The target was a hydrolase from Bacillaceae, with the sequence: MSLFDECGGKTPKHTEDHCNSCICNQFRRLTAGRIVDIIFSGVEYGNLVFMCFDSKTCCATFGDETGTFIADCNKVEAIRLVNG

The starting antibody Fv, numbered sequentially along each of VH and VL, was: VH: DVQLQESGPSLVKPSQTLSLTCSVTGDSISSGFWSWIRKFPGNRLEYMGYVFFNGNAFYNPSLKSRISITRDTSKNQYYLDLNSVTTEDTATYYCANMWGIYWGQGTLVTVSA VL: DIVLTQSPATLSVTPGNSVSLSCRASQSIRNKLHWYQQKSHESPRLLIKAASTRASGIPSRFSGSGSGTDFTLSINSVETEDFGMYFCQQDAQYLWTFGGGTKLEIK

Structure prediction before any mutation:
Amino acid sequence: MSLFDECGGKTPKHTEDHCNSCICNQFRRLTAGRIVDIIFSGVEYGNLVFMCFDSKTCCATFGDETGTFIADCNKVEAIRLVNG
Amino acid sequence: DVQLQESGPSLVKPSQTLSLTCSVTGDSISSGFWSWIRKFPGNRLEYMGYVFFNGNAFYNPSLKSRISITRDTSKNQYYLDLNSVTTEDTATYYCANMWGIYWGQGTLVTVSA
Amino acid sequence: DIVLTQSPATLSVTPGNSVSLSCRASQSIRNKLHWYQQKSHESPRLLIKAASTRASGIPSRFSGSGSGTDFTLSINSVETEDFGMYFCQQDAQYLWTFGGGTKLEIK
């Protein structure tokens, strides 16, 4: 499965939703291709290109200059939207 | 080893559409992030926009009404279309990855009657 | 848009001497400032990313410093291959913008 296909690859359906943080909800609304900075474990990770969010696993997937960066949305402490 | 190469016309008349192609080798364009940048006479660089894995593109607001960046993953190419050009669009056009690590050689496009 | 102002516009130096090039941003861009070199008839080459991190393959005589609005590219012991244009670029806020450049030339 390509990293650039649909994240998770499923149709929306009722699930036990444990991705409830405000950050998780922001990732649900974020357009693929938007650029963000995130804070994870007190560390800022900058210039990540948002790729997709999988609500089944709570994984947000980003691209950066070295490849793919995946974070648990429940563990992300903050996001900065890099407006264009 | 990633390589980018611009191709297209070197002369375009005012009011026409400037169309350029970037051919990418050594990486799949569906796995990367690809941009267009231009350099005007006098060494001013301008970021034009980028295209993302699902075909979404993000543009310089000053160009938004005239610019289109698209891709063809089967050819491993991405494209710039700039409509309604004027002599002020005369520049060297570069394709590059989003992070500025890989650049094409650049192609000079002159807009002249 | 975030405006980047580079100074001086031209800097003449004898090889072996050290130089500093300035880039000032119109608002804080934290460390989201990058430096490029462009020699005649070549494409831009990334030198420094995130204000201070040398890109792969860049000689140690190049270094970057600064944060916020004031940034400096330093070249210790300039070599003849270093002459050309130097541009700063920010990616703190889309649209990404470039400075007007500094031409480094032989004295």

Every structure and binding outcome described here came from computation, and none was measured.

The first trial combined VH F33S with VL D91S. VH F33 had rested against target V49 and G63, and VL D91 had hydrogen-bonded to target N47. If tested, the pair was expected to come out behind the starting design. No reliable pose emerged, so the effects of the two serines could not be traced.

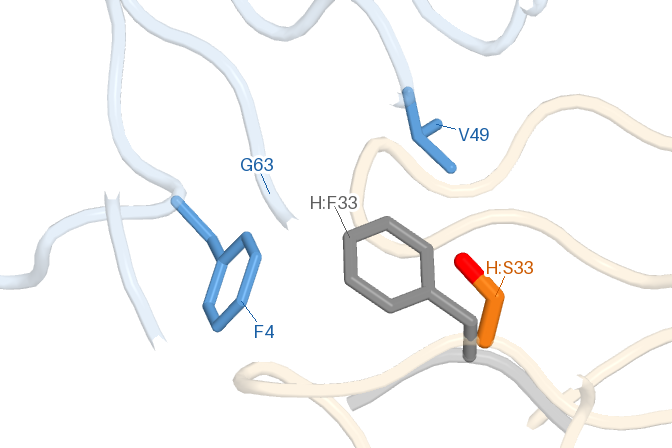
VH F33S is overlaid on the earlier pose near target F4, V49 and G63, with the old side chain gray, the new one orange and target residues blue. In every panel, a dashed line is a polar contact in that particular model; only those that persist from model to model count as bonds in the text.

Next came VH N56T and VL L95Y. VH N56 had hydrogen-bonded to the backbone of target A32, while VL L95 had no lasting contact. With these mutations, the binder was predicted to bind much as before, and neither was kept. The threonine lost the hydrogen bond and the tyrosine reached target G84, perhaps an even exchange.

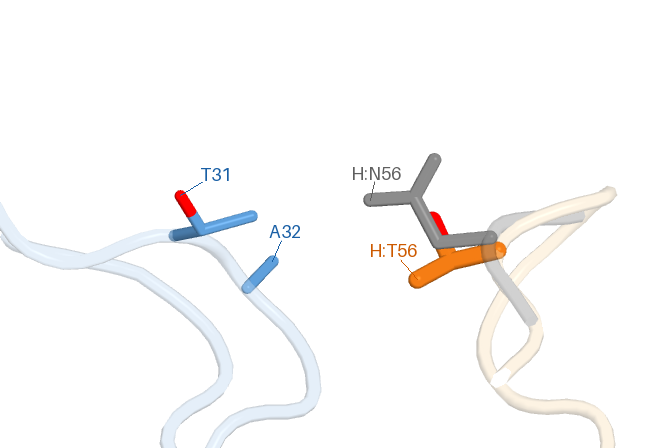
VH N56T is shown beside target T31 and A32.

VH F53S and VL K32N replaced, respectively, a ring touching target F4 and M51 and a lysine that formed a salt bridge with target D37 and a hydrogen bond with N47. According to the prediction, they made the binder worse at holding the target. The pose was uncertain, though losing either the nonpolar surface or the positive charge could have mattered.

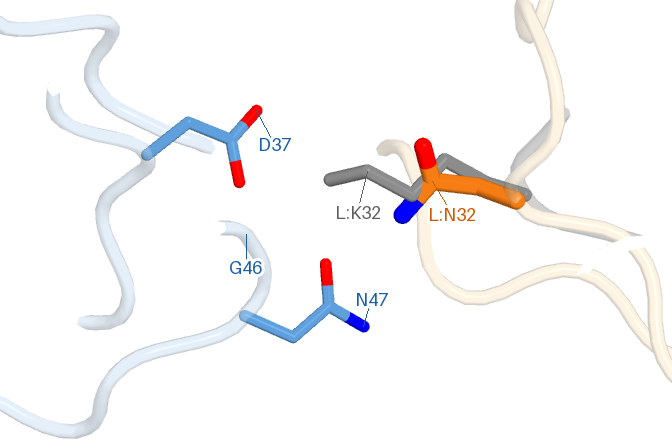
VL K32N is overlaid on the earlier pose near target D37, G46 and N47.

The following trial paired VH F58L with VL A92L. VH F58 had lain against target G33 and R34, whereas VL A92 only grazed target V82. With both leucines present, the binder's hold was expected to loosen. Without a dependable pose, the cause stayed open.

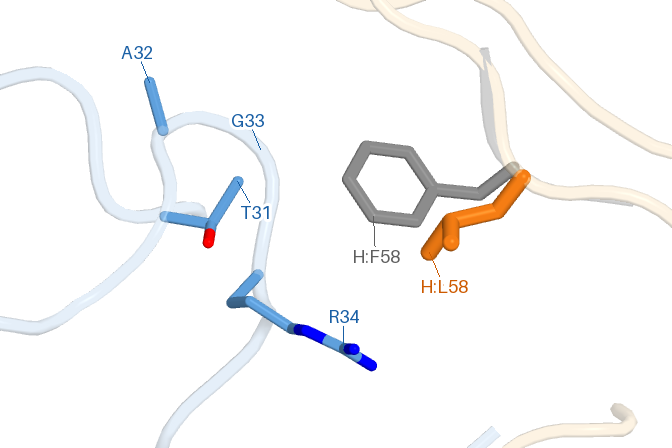
VH F58L is overlaid on the earlier pose near target T31, A32, G33 and R34.

VH M98L and VL W96F altered CDR-H3 and CDR-L3. Both old residues had touched target I35, and the methionine also met target V49. This variant was predicted to come out ahead, and it replaced the starting design as the running best. VH L98 kept only target I35, while VL F96 touched both I35 and V82. The new side chains may have fitted this hydrophobic patch better, although VH F53 lost target M51 and VL K32 no longer rested on target N47.

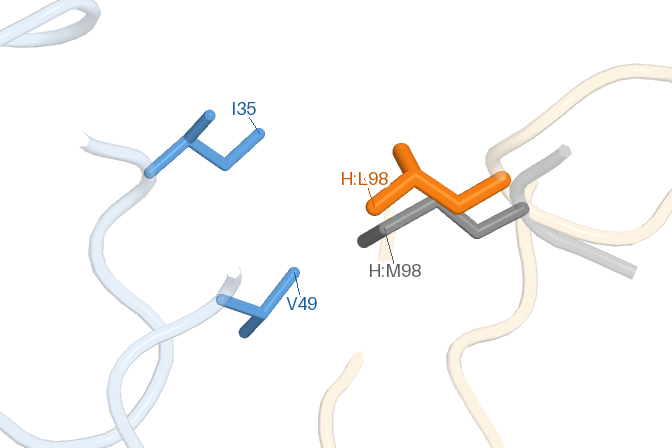
VH M98L is shown with target I35 and V49.

In CDR-H2, VH Y50H was tried with VH F52W. The tyrosine had touched target I35 and hydrogen-bonded to N83 and the G33 backbone, and the phenylalanine had covered target A32, G33 and M51. With this pair, the modelled binder bound less avidly. The histidine made no stable contact, the tryptophan missed target M51, and VH N56 and F58 lost their contacts too. A shorter side chain beside a bulkier one probably unsettled the loop's fit.

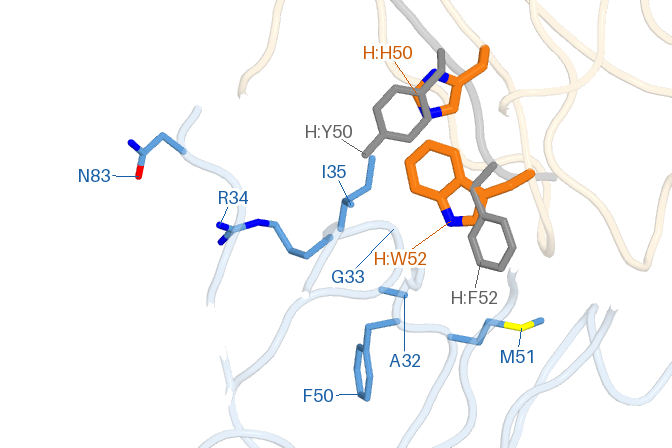
VH Y50H and F52W are shown with target residues including A32, G33, I35, M51 and N83.

VH W99Y and VL Y94L followed. VH W99 had leaned on target V49, D64 and E65, while VL Y94 touched target N83 and shared a backbone hydrogen bond with V82. The prediction made this binder worse at holding the target. VH Y99 hydrogen-bonded to the backbone of target N47 and G63 but left V49, and VL L94 moved its backbone bond to target N83. The pose shifted and VH Y50 lost both hydrogen bonds, which may have outweighed the gains.

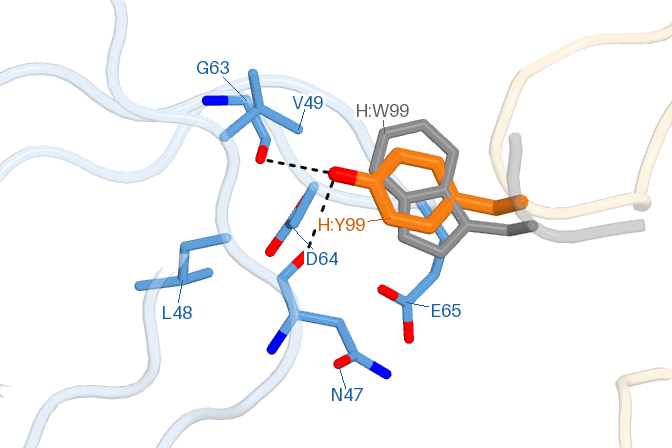
VH W99Y is shown with target N47, L48, V49, G63, D64 and E65.

VL Y94L was then paired with VL D91I, changing the tyrosine beside target V82 and N83 and an aspartate that had a backbone hydrogen bond with target N47. Provided both were present, the computed hold loosened. VL I91 barely reached target N47, and VL L94 only brushed N83. Two setbacks sharing VL Y94L suggested that the tyrosine was useful, though neither isolated it.

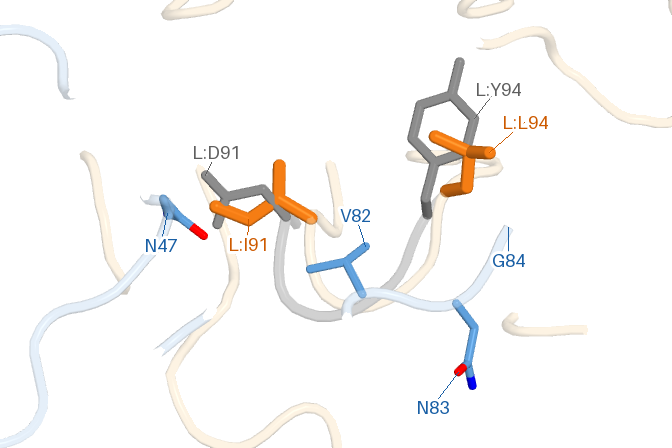
VL Y94L and D91I are shown with target N47, V82, N83 and G84.

The next mutations were VH I101L and VL R30S. VH I101 had grazed target E65, and VL R30 had formed salt bridges with target D37 and E44 while lying against the like-charged R80. If tested, this variant was expected to fall behind the running best. The leucine still grazed E65, but the serine held no steady contact, and several VH contacts disappeared. Losing the charge facing the acidic pair seemed the likelier cause.

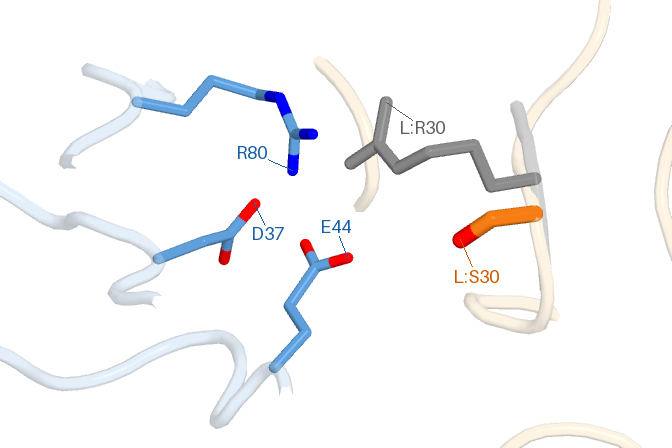
VL R30S is shown with target D37, E44 and R80.

VH F33A and VL L95P changed the ring on target V49 and G63 and a leucine with no regular partner. With them, the binder was predicted to bind more avidly, and it became the running best. The alanine scarcely touched target V49 and the proline made no lasting contact, but VH F52 gained target V49 and VH F53 regained M51. The alanine may have made room for these rings, or the proline may have steadied CDR-L3 by restricting its backbone.

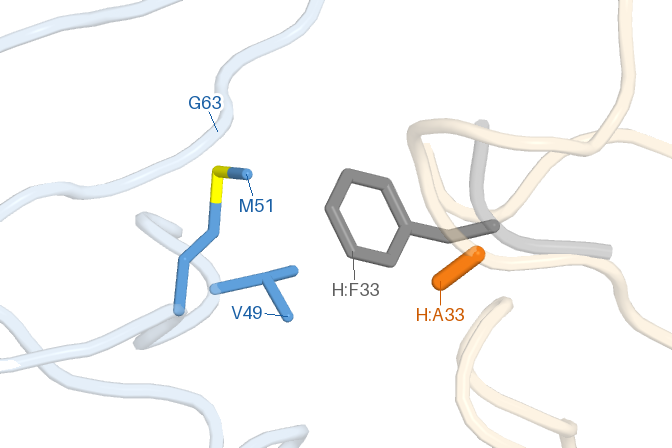
VH F33A is shown with target V49, M51 and G63.

VH F58Y was combined with VL D91I, adding a hydroxyl to the ring on target G33 and R34 and replacing the aspartate hydrogen-bonded to target N47. According to the prediction, the binder became far worse at holding the target. No trustworthy pose was available to explain the drop.

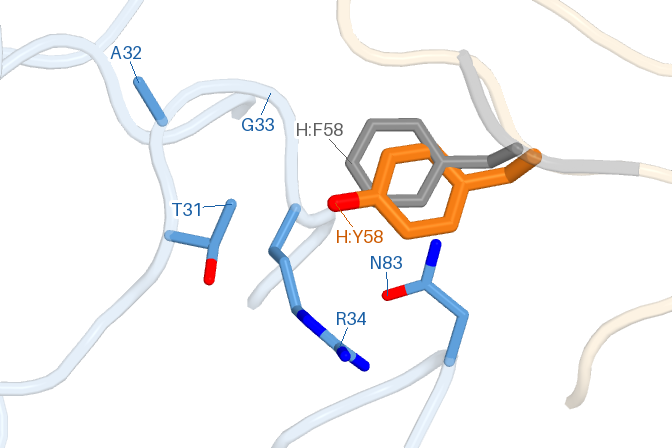
VH F58Y is overlaid on the earlier pose near target T31, A32, G33, R34 and N83.

Another trial joined VL D91I to VH W34Y. The aspartate had the same bond to target N47, and the tryptophan had no consistent target contact. With both mutations present, the hold was predicted to tighten, and both entered the running best. VL I91 nestled against target N47, VL K32 gained a salt bridge with target E44, and VH Y34 stayed out of the interface. Since the previous trial shared this background and VL D91I, the contrast pointed to harm from VH F58Y, indirect help from VH W34Y, or both.

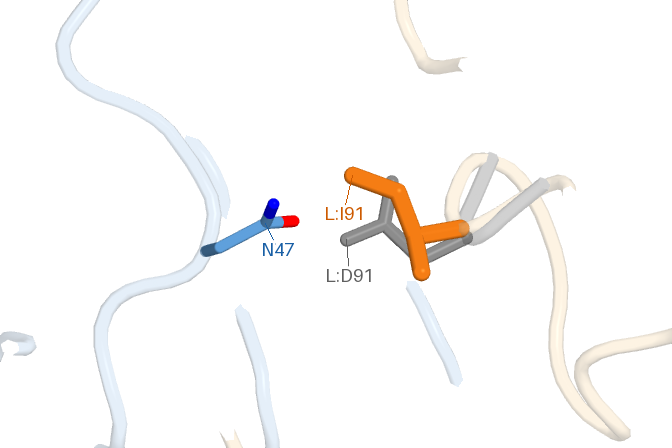
VL D91I is shown beside target N47.

VH Y50N and VL R30W replaced the tyrosine contacting target G33, I35 and N83 and the arginine paired with target D37 beside R80. This variant was expected to come out far behind the running best. In a shifted pose, the asparagine found no steady partner and the tryptophan touched only target R80. Anchors on both chains had probably been lost at once, in keeping with the earlier replacements at these positions.

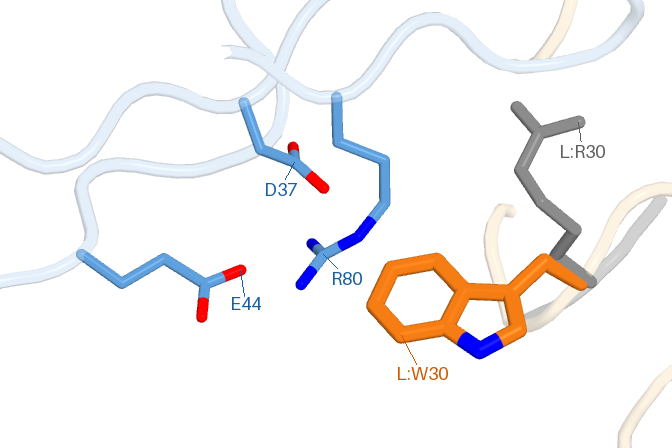
VL R30W is shown near target D37, E44 and R80, with the old binder overlaid on the new pose.

VL K32L was tried with VL F96Y. The lysine had bridged target D37 and E44, and the phenylalanine had sat against target I35 and V82. With these changes, the binder was predicted to bind far less avidly. Its pose could not be placed with confidence, but removing a charge beside two acids and adding a hydroxyl at a nonpolar patch were both plausible costs.

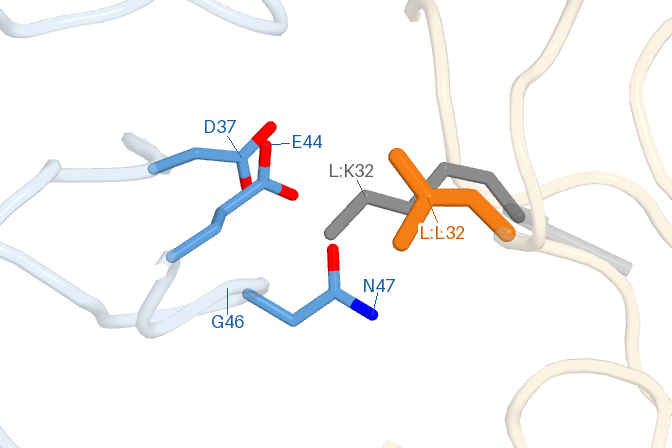
VL K32L is overlaid on the earlier pose near target D37, E44, G46 and N47.

VH L98M restored the methionine at the position touching target I35, while VL Y94R replaced the tyrosine beside target V82 and N83. By the prediction, they left the binder far worse at holding the target. The methionine still met I35. The arginine hydrogen-bonded to target N83 and G84 but sat near the positive R34, and VH Y50 lost both hydrogen bonds. Repulsion and a disturbed CDR-H2 may have been responsible, though the reversion could also have contributed.

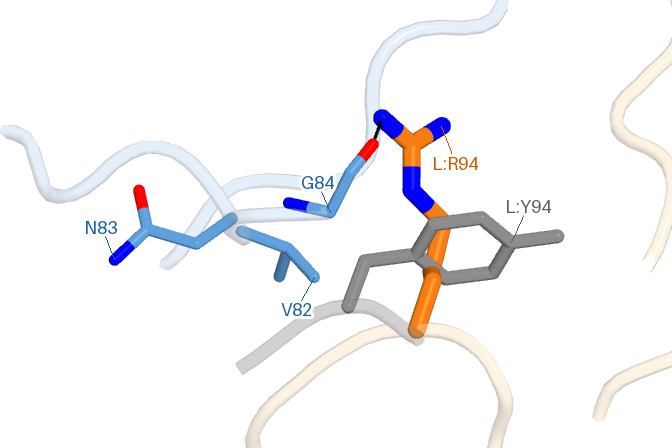
VL Y94R is shown with target V82, N83 and G84.

The best design overall carried VH F33A, W34Y and M98L with VL D91I, L95P and W96F. It was predicted to bind far better than the start, with moderate confidence in its modelled interface. Its sequence was: VH: DVQLQESGPSLVKPSQTLSLTCSVTGDSISSGAYSWIRKFPGNRLEYMGYVFFNGNAFYNPSLKSRISITRDTSKNQYYLDLNSVTTEDTATYYCANLWGIYWGQGTLVTVSA VL: DIVLTQSPATLSVTPGNSVSLSCRASQSIRNKLHWYQQKSHESPRLLIKAASTRASGIPSRFSGSGSGTDFTLSINSVETEDFGMYFCQQIAQYPFTFGGGTKLEIK

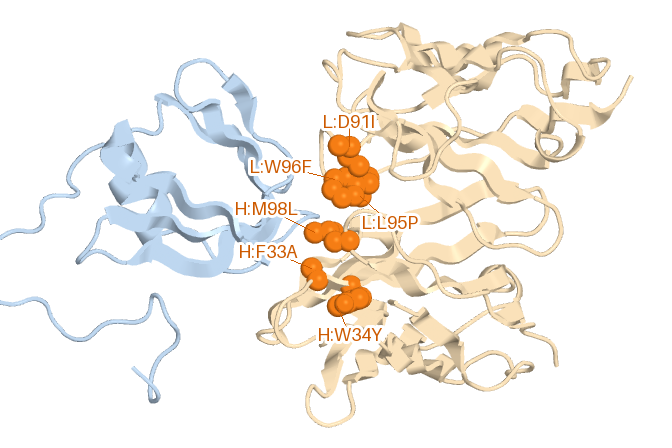
The final complex is shown with the target pale blue, the binder pale orange and the side chains that differ from the start as orange spheres.

The predictions favored positive side chains at VL 30 and 32, facing target D37 and E44. They also favored keeping the aromatic VH Y50, F52, F53 and F58 over target A32 to I35, V49 and M51, with VH Y50 supplying hydrogen bonds. VH W99 spanned target V49 and G63 to E65, and VL Y94 lay along target V82 and N83. Nonpolar VH L98 and VL F96 appeared to suit target I35. Alanine at VH 33 and isoleucine at VL 91 were favored in particular pairings, and because every trial changed two residues, no single preference was isolated. The predictions weighed against variants that removed the CDR-L1 charges, put shorter polar residues at VH 50 or 53, added hydroxyls at VH 58 or VL 96, or brought a positive charge near target R34.